Engineer: The target is a DUF6473 domain-containing protein from Rhodobacterales: MDMRPVAGSELEYFPCRYGASKLVFRGPQKRLQGDYVVVLGGTETYGRFVEDPYPELLEEATGCEMVNLGYPNAGIDVFLSDETVIAAAKGARLVILQVPGALNLSNRFYTVHARRNDRFLRATPMLQAVFPEVDFTEFNFTRHLVGALAARAPERFALIRDELRKVWVARMNLLSATIDRKVLLAWIGTRRADEPAEALDDGGPAFVTRRMIDRLRGRIVDMVEVPFRPVEPSEDMVYGEAERGAARLLPGADTHRRLAEALAPQVLETLRRDATQSFSVSSGTTVKRSPTRP

The starting design is a 75-residue minibinder: MTEEQEKQFEESFEVIKSFSKSRPDLAYKFGGDTEKLRKILKERFLENREKVLEAVKMYIEGDPSAHTFLEFIFD

The predicted pose of the binder on its target:
């Protein structure tokens, strides 16, 4: 009988912090100096149960430092509210943003925790009016709440889903505008973007549709899409035996490899175009917007 | 604790160890100090064994609620 932990059950994440941020990310810690790319995302970007997550593989493939800022269950608000994360992203040559689901965002119906975006804090009066029969003190996180509301009354839930989709588009555009760098989207989800996204069981990113992607504006340059199916974890995933269920729903090492391979040409092309942009500082005449003279 | 409770505790500890590593804030806080984790879990287990066992079971089953109950261990 093997009395030691199961081989592959011990994964070192080398957790680290940057500056004054209270968020802890996967290591090794990066310098944030010179030329680097920031990778924002959730559990899949953090690389839960995977020894070599796609940001690390992408660093190897491109030779460009990849700063893994994947934070488990992140929505968008956690990044918007962290001055260190925003500053790091503003200093990057490019930002890769894993497409988040639409659940973990404060909206007109409920509030989420600013750092733990999967934590449901409270229902607003509007949600209480739509679902007066629900005891919201029973819920502690967004997926449980949304699942229960959808099961109870799909037609009323459609109001919440529509709001989540609207807020998602607005918040993604706000993040892009706040960062003010080119953003390359990375889709690593359990369905394709053009597949149905009406129910949680349709797969993730939850409720995000191709149409919502098409409504993103500004500096978002493209999307690389690598969907995967929930299957038994591959041998190269590292998890405790009790975590087989959690690991089954996450991308394995092959999916991470495929994503890095698909991203690498796009990253290099984007960096080439950015590098050819003249570094001109307009010190010329201040052009004030004067009222036009006929 | 009985022999059965000791077995339940050790099984729970393996789950809690893995859970804490997968949460970057907890992984940073504890830095692989398994004895600190064990002491905390033992305290919670002696306080309310059934709550700990339920949270661990929910986590194994992939229940979305498990994260909240497991996190109380670190409060």
């Amino acid at each position: 009988m093997d009395m030691r932990p199961v081989a592959g059950s011990e994964l070192e994440y080398f957790p680290c912090r940057y500056g004054a941020s209270k968020l802890v990310f996967r290591g090794p810690q990066k310098r944030l100096q010179g030329d680097y790319v920031v990778v924002l995302g959730g559990t899949e970007t953090y690389g839960r149960f995977v020894e070599d997550p796609y940001p690390e593989l992408l660093e190897e493939a491109t030779g460009c430092e990849m700063v893994n800022l994947g934070y488990p269950n992140a929505g968008i608000d956690v990044f918007l509210s962290d001055e260190t994360v925003i500053a790091a992203a503003k200093g990057a040559r490019l930002v890769i943003l894993q497409v988040p689901g639409a659940l973990n965002l404060s909206n007109r119906f409920y509030t989420v925790h600013a750092r733990r975006n999967d934590r449901f804090l409270r229902a607003t009066p509007m949600l209480q009016a739509v679902f007066p029969e629900v005891d919201f003190t029973e819920f502690n996180f967004t997926r449980h709440l949304v699942g229960a509301l959808a099961a109870r009354a799909p037609e009323r839930f459609a109001l919440i889903r529509d709001e989540l989709r609207k807020v998602w588009v607005a918040r993604m555009n706000l993040l892009s505008a706040t960062i003010d760098r080119k953003v390359l989207l990375a889709w690593i989800g359990t369905r394709r973007a053009d597949e149905p996204a009406e129910a949680l069981d349709d797969g993730g990113p939850a409720f995000v549709t191709r149409r919502m992607i098409d409504r993103l504006r500004g500096r978002i340059v493209d999307m690389v899409e690598v969907p995967f199916r929930p299957v038994e974890p591959s041998e190269d995933m590292v998890y405790g035996e009790a975590e087989r269920g959690a690991a089954r729903l996450l991308p394995g090492a092959d999916t991470h490899r495929r994503l890095a391979e698909a991203l690498a040409p796009q990253v290099l092309e984007t960096l080439r175009r950015d590098a050819t942009q003249s570094f001109s500082v307009s010190s010329g005449t201040t052009v004030k917007r004067s009222p036009t003279r006929p | 604790m009985t022999e059965e409770q000791e077995k339940q505790f050790e099984e729970s500890f393996e789950v809690i160890k893995s859970f804490s590593k997968s949460r970057p804030d907890l992984a940073y806080k504890f830095g692989g100090d398994t004895e600190k984790l064990r002491k905390i879990l033992k305290e919670r287990f002696l306080e309310n064994r059934e709550k700990v066992l339920e949270a661990v079971k929910m986590y194994i089953e992939g229940d979305p609620s498990a994260h909240t109950f497991l996190e109380f261990i670190f409060d």

Where do they meet?

Analyst: The target offers packing surfaces around Pro15, Val24, Tyr46, Tyr71 and Pro72, alongside charged residues including Arg48, Arg116, Arg119 and Glu243. The binder faces them mainly with helices 1, 2, 4 and 5. All structures and binding changes here are computational predictions, not observations.

Engineer: Binder Phe69, in helix 5, has no stable contact with the target. What is the predicted effect of F69A on complex formation?

Analyst: It is predicted to be strongly disfavoured, and no reliable binding pose emerges. Direct contacts do not explain this. The ring may support the binder's fold or the placement of helix 5.

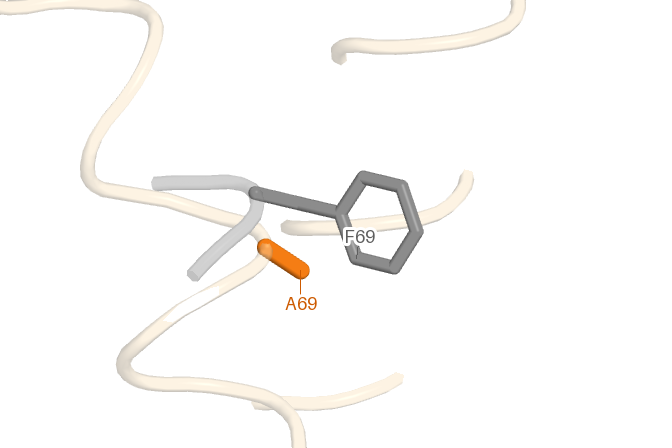
F69A, with the old side chain gray and the new one orange; target residues, blue in close-ups, are too distant to appear here. Throughout, dashed lines are the polar contacts of just the one model drawn; the text goes by what most predictions agree on, which may be fewer bonds.

Engineer: Binder Tyr59, in helix 4, hydrogen-bonds to target Arg48 and Glu243 and rests against the latter. Does Y59D enhance affinity?

Analyst: No, predicted affinity is greatly diminished, and the binder cannot be placed with confidence. Aspartate probably lacks the reach to bridge those residues, and it would bring negative charge toward Glu243.

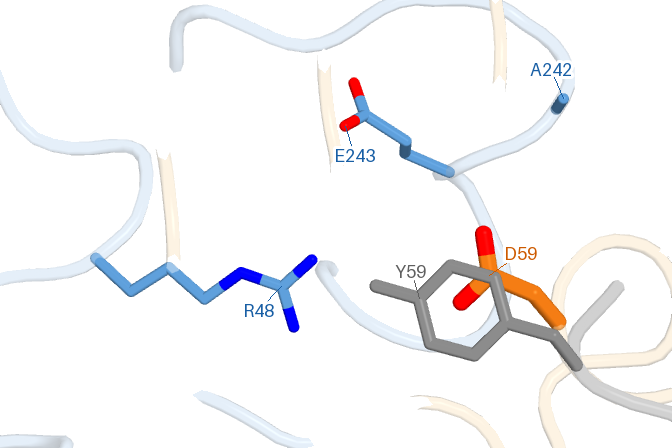
Y59D with target Arg48, Ala242 and Glu243.

Engineer: In helix 2, binder Tyr28 lies against target Pro15, Cys16, Arg17 and Val24. Does Y28L reduce binding?

Analyst: Yes, predicted binding falls sharply, leaving no dependable pose. Leucine is hydrophobic, but this patch may need the broad, flat face of a ring. The starting sequence remains the working design.

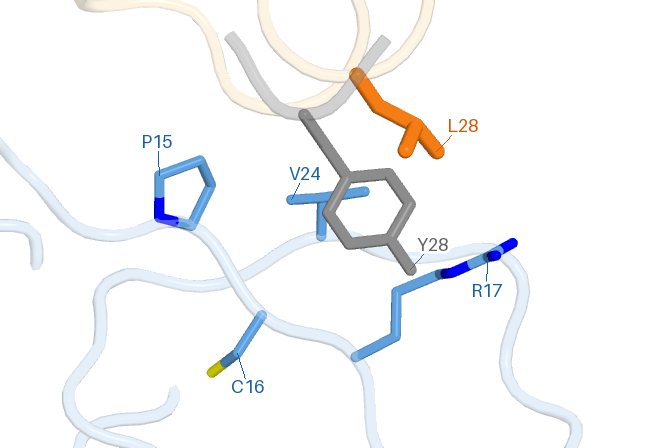
Y28L with target Pro15, Cys16, Arg17 and Val24.

Engineer: Binder Asp25, also in helix 2, touches and hydrogen-bonds to target Tyr71. Could D25E cost the binder some grip?

Analyst: No, the modelled grip stays about as before. Glutamate keeps those interactions and also reaches target Val24, but the extra length seems to add little. Asp25 stays.

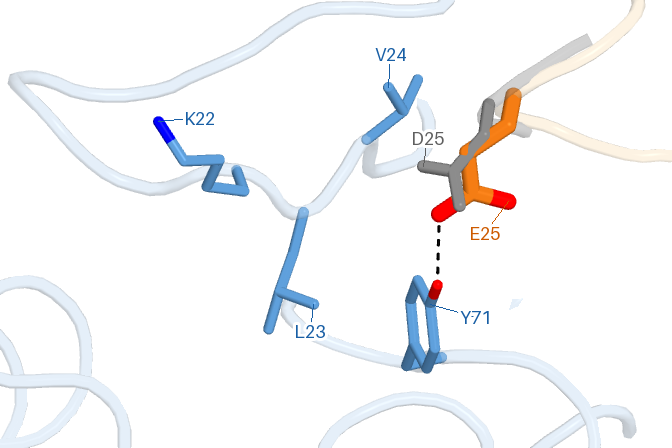
D25E with target Lys22, Leu23, Val24 and Tyr71.

Engineer: Back at binder Tyr28, over target Pro15, Cys16, Arg17 and Val24, what does Y28W do to complex formation?

Analyst: Complex formation is predicted to be favoured, and Y28W enters the working design. Tryptophan meets the same residues, probably covering them more fully with its larger ring system, which also fits the loss with leucine. Elsewhere, binder Lys21 settles against target Glu10, while binder Ile60 leaves target Ala242.

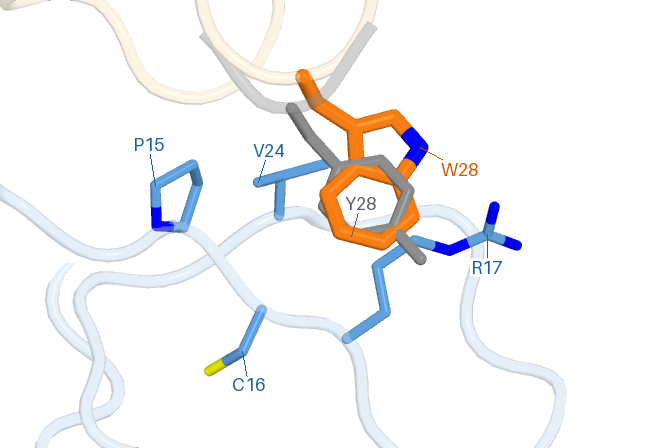
Y28W with target Pro15, Cys16, Arg17 and Val24.

Engineer: That Lys21, in helix 1, also forms a salt bridge with target Glu10. Does K21R show enhanced affinity over the working design?

Analyst: No, computed affinity is comparable. Arginine gives up Glu10 and only grazes target Tyr13, while binder Phe72 gains contact with target Arg119. The salt bridge appears dispensable, though Lys21 is kept.

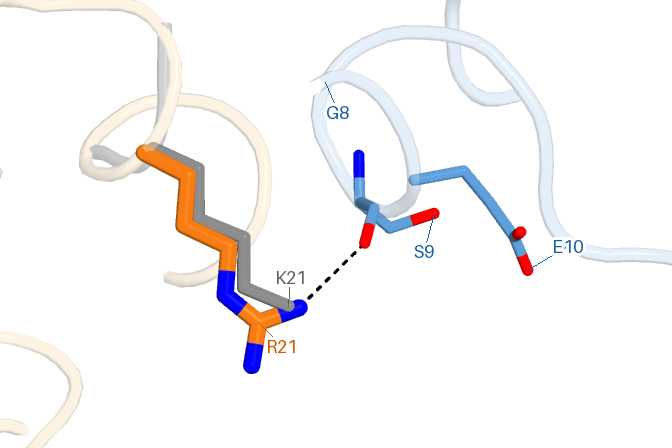
K21R with target Gly8, Ser9 and Glu10.

Engineer: Binder Arg23, in the loop between helices 1 and 2, leans on target Pro72. Does R23S reduce binding?

Analyst: No, it greatly increases predicted binding, and R23S joins Y28W in the working design. Serine merely brushes target Tyr46, so the benefit probably comes from removing arginine, whose positive charge lies near target Arg116 in the starting model. Relieving that repulsion and bulk may let the binder seat better. Binder Ala27, Met58 and Tyr59 gain packing against target Pro15, His144 and Arg48, respectively, although binder Asp75 loses a salt bridge to target Arg119.

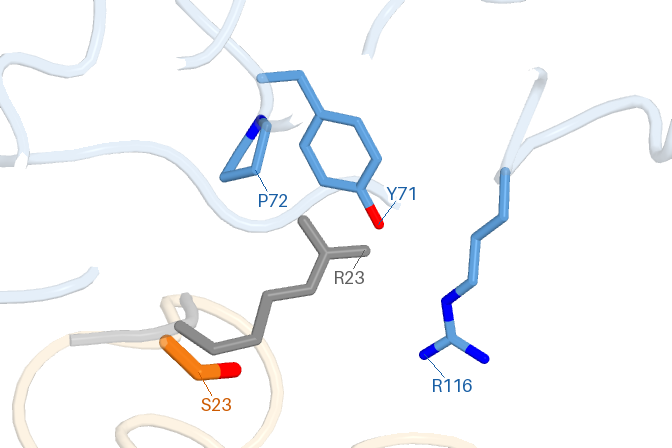
R23S with target Tyr71, Pro72 and Arg116.

Engineer: Binder Phe19, in helix 1, packs against target Arg48 and has a backbone hydrogen bond with target Glu243. Could F19N cost some grip?

Analyst: Yes, the predicted grip loosens, so Phe19 stays. Asparagine trades those contacts for a hydrogen bond to Arg48, and binder Tyr59 also stops packing there. Binder Ser22 loses its backbone bond with target Tyr46, instead touching target Phe49 and bonding to Glu243. The phenyl ring likely organizes this region in a way a small amide cannot.

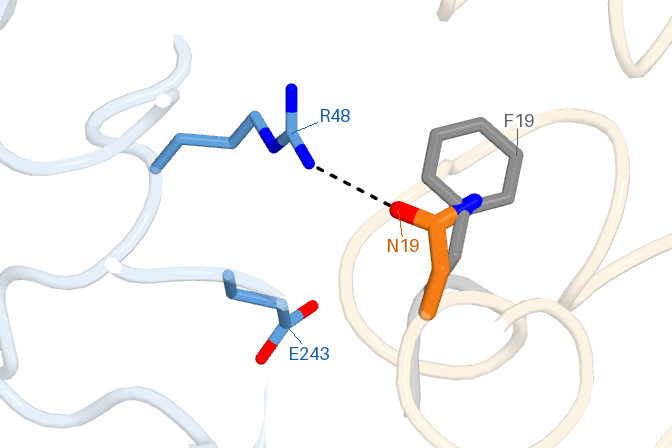
F19N with target Arg48 and Glu243.

Engineer: Binder Asp25 now has a salt bridge to target Arg116, besides its packing and hydrogen bond with target Tyr71. What is the prediction for D25M?

Analyst: It is predicted to leave complex formation essentially unaffected, and is not adopted. Methionine drops those interactions and rests on target Val24. Nonpolar packing may offset the loss, or the position may simply contribute little.

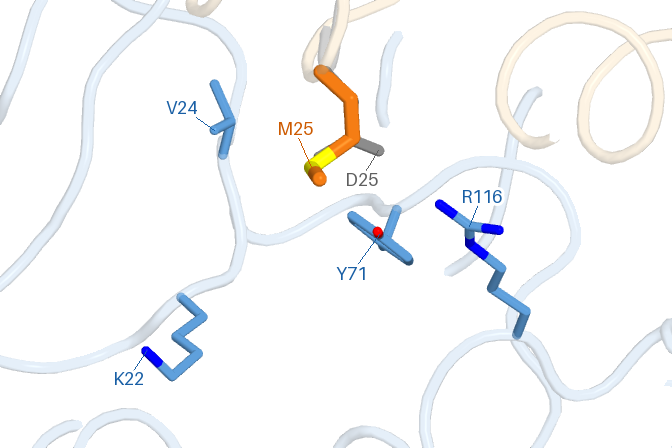
D25M with target Lys22, Val24, Tyr71 and Arg116.

Engineer: D25N removes the charge from that same aspartate beside target Tyr71 and Arg116. Is affinity enhanced?

Analyst: No, it is expected to be comparable. Asparagine retains only the hydrogen bond to Tyr71. Taken with glutamate and methionine, this suggests that neither charge nor hydrogen bonding is essential here. The working design keeps Asp25.

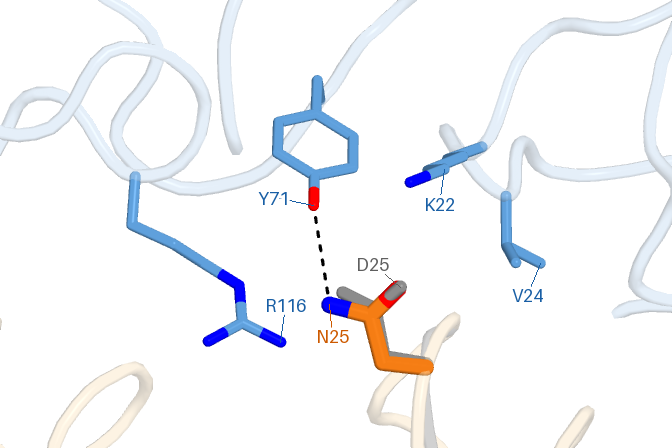
D25N with target Lys22, Val24, Tyr71 and Arg116.

Engineer: Binder Ser22, in helix 1, touches target Tyr13, hydrogen-bonds to target Arg48 and has a backbone bond with target Tyr46. Does S22T reduce binding?

Analyst: No, predicted binding holds. Threonine preserves these interactions, probably because it too is small and carries a hydroxyl. It adds contact with target Phe49 without clear benefit, so Ser22 remains.

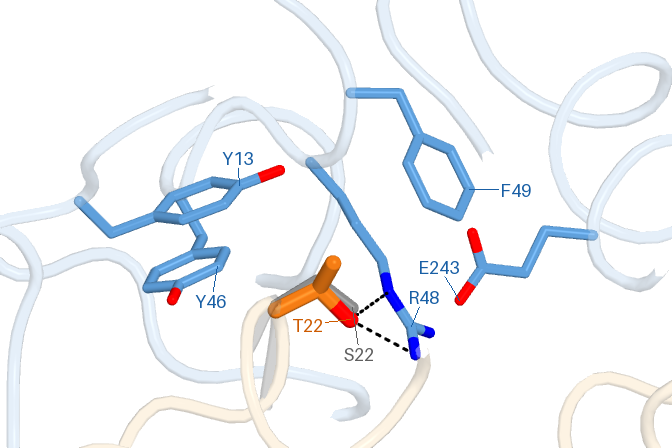
S22T with target Tyr13, Tyr46, Arg48, Phe49 and Glu243.

Engineer: In helix 5, binder Ser65 sits against target Phe141. Could S65N loosen the grip?

Analyst: No, the computed grip is much the same. Asparagine lies against target Arg143 instead. Binder His67 gains packing with target Arg48, and binder Phe72 with target Asn140 and Phe141. Meanwhile, binder Phe19, Ser22 and Met58 lose contacts with target Arg48, Tyr46 and His144, respectively. The gains and losses plausibly cancel, and Ser65 is retained.

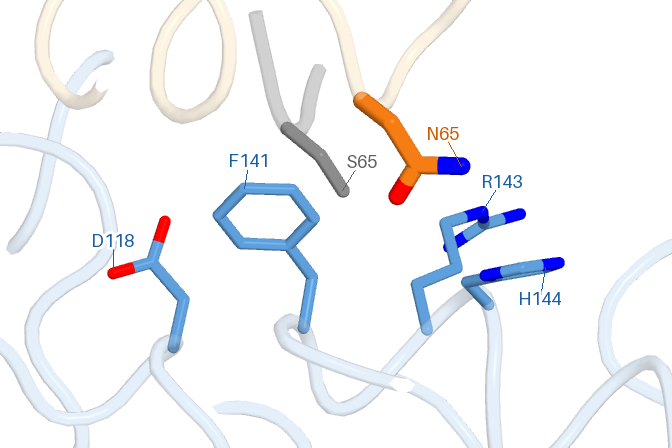
S65N with target Asp118, Phe141, Arg143 and His144.

Engineer: Binder Lys21 still pairs with target Glu10. How does K21N affect complex formation?

Analyst: It is predicted to make little difference, so Lys21 stays. Asparagine hydrogen-bonds to the backbone of target Leu11 and touches target Tyr13. As with arginine, losing the salt bridge is tolerated, suggesting that several polar side chains can serve here.

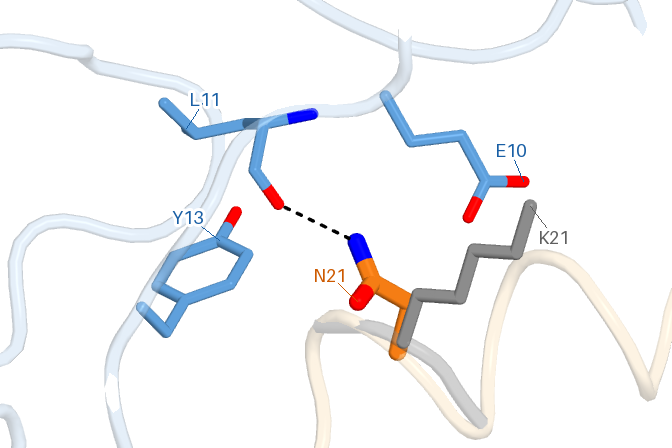
K21N with target Glu10, Leu11 and Tyr13.

Engineer: Asp75, at the binder's C-terminus, forms a salt bridge with target Arg116. Does D75L enhance affinity?

Analyst: No, modelled affinity is similar, and the mutation is not carried forward. Leucine finds no lasting partner on the target, while binder Asp25 gains contact with target Val24. Chain ends are often mobile and exposed to water, which may make this salt bridge worth little.

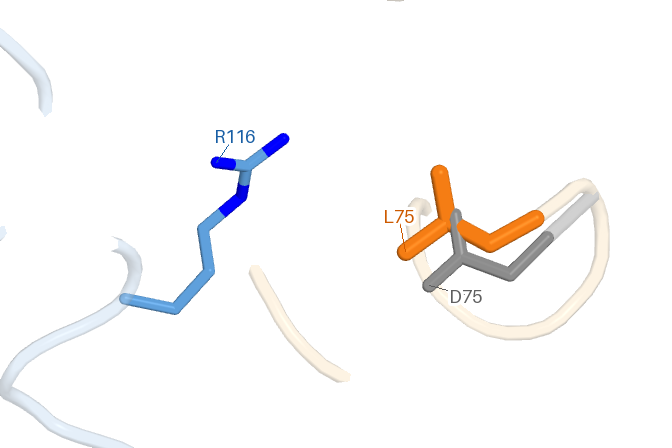
D75L with target Arg116.

Engineer: Which design ranks best overall?

Analyst: The one carrying Y28W and R23S, which is predicted to bind far better than the start and has a confidently modelled interface: MTEEQEKQFEESFEVIKSFSKSSPDLAWKFGGDTEKLRKILKERFLENREKVLEAVKMYIEGDPSAHTFLEFIFD

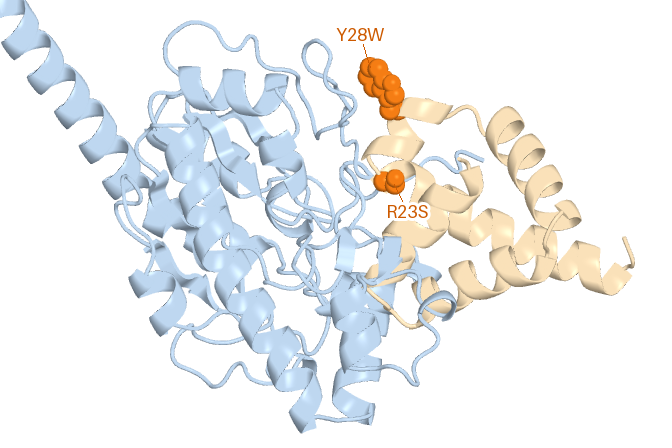
The final complex, with the target pale blue, the binder pale orange, and the side chains of binder Ser23 and Trp28 as orange spheres.

Engineer: What does this target want from a binder?

Analyst: The predictions favour aromatic side chains at several binder positions. Position 28 does best with tryptophan over target Pro15, Cys16, Arg17 and Val24. Phe19 and Tyr59 suit the region around target Arg48 and Glu243. Phe69, which meets target Phe141 in the final complex, is also worth keeping, possibly for structural support. At position 23, small, neutral serine is much preferred to arginine.

Binder positions 21, 25, 65 and 75 tolerate the substitutions tried, and position 22 accepts serine or threonine, so an extra contact or salt bridge does not by itself mean stronger predicted binding. The predictions argue against replacing the key rings with smaller, nonaromatic side chains, and against a bulky positive residue at binder position 23, near target Arg116.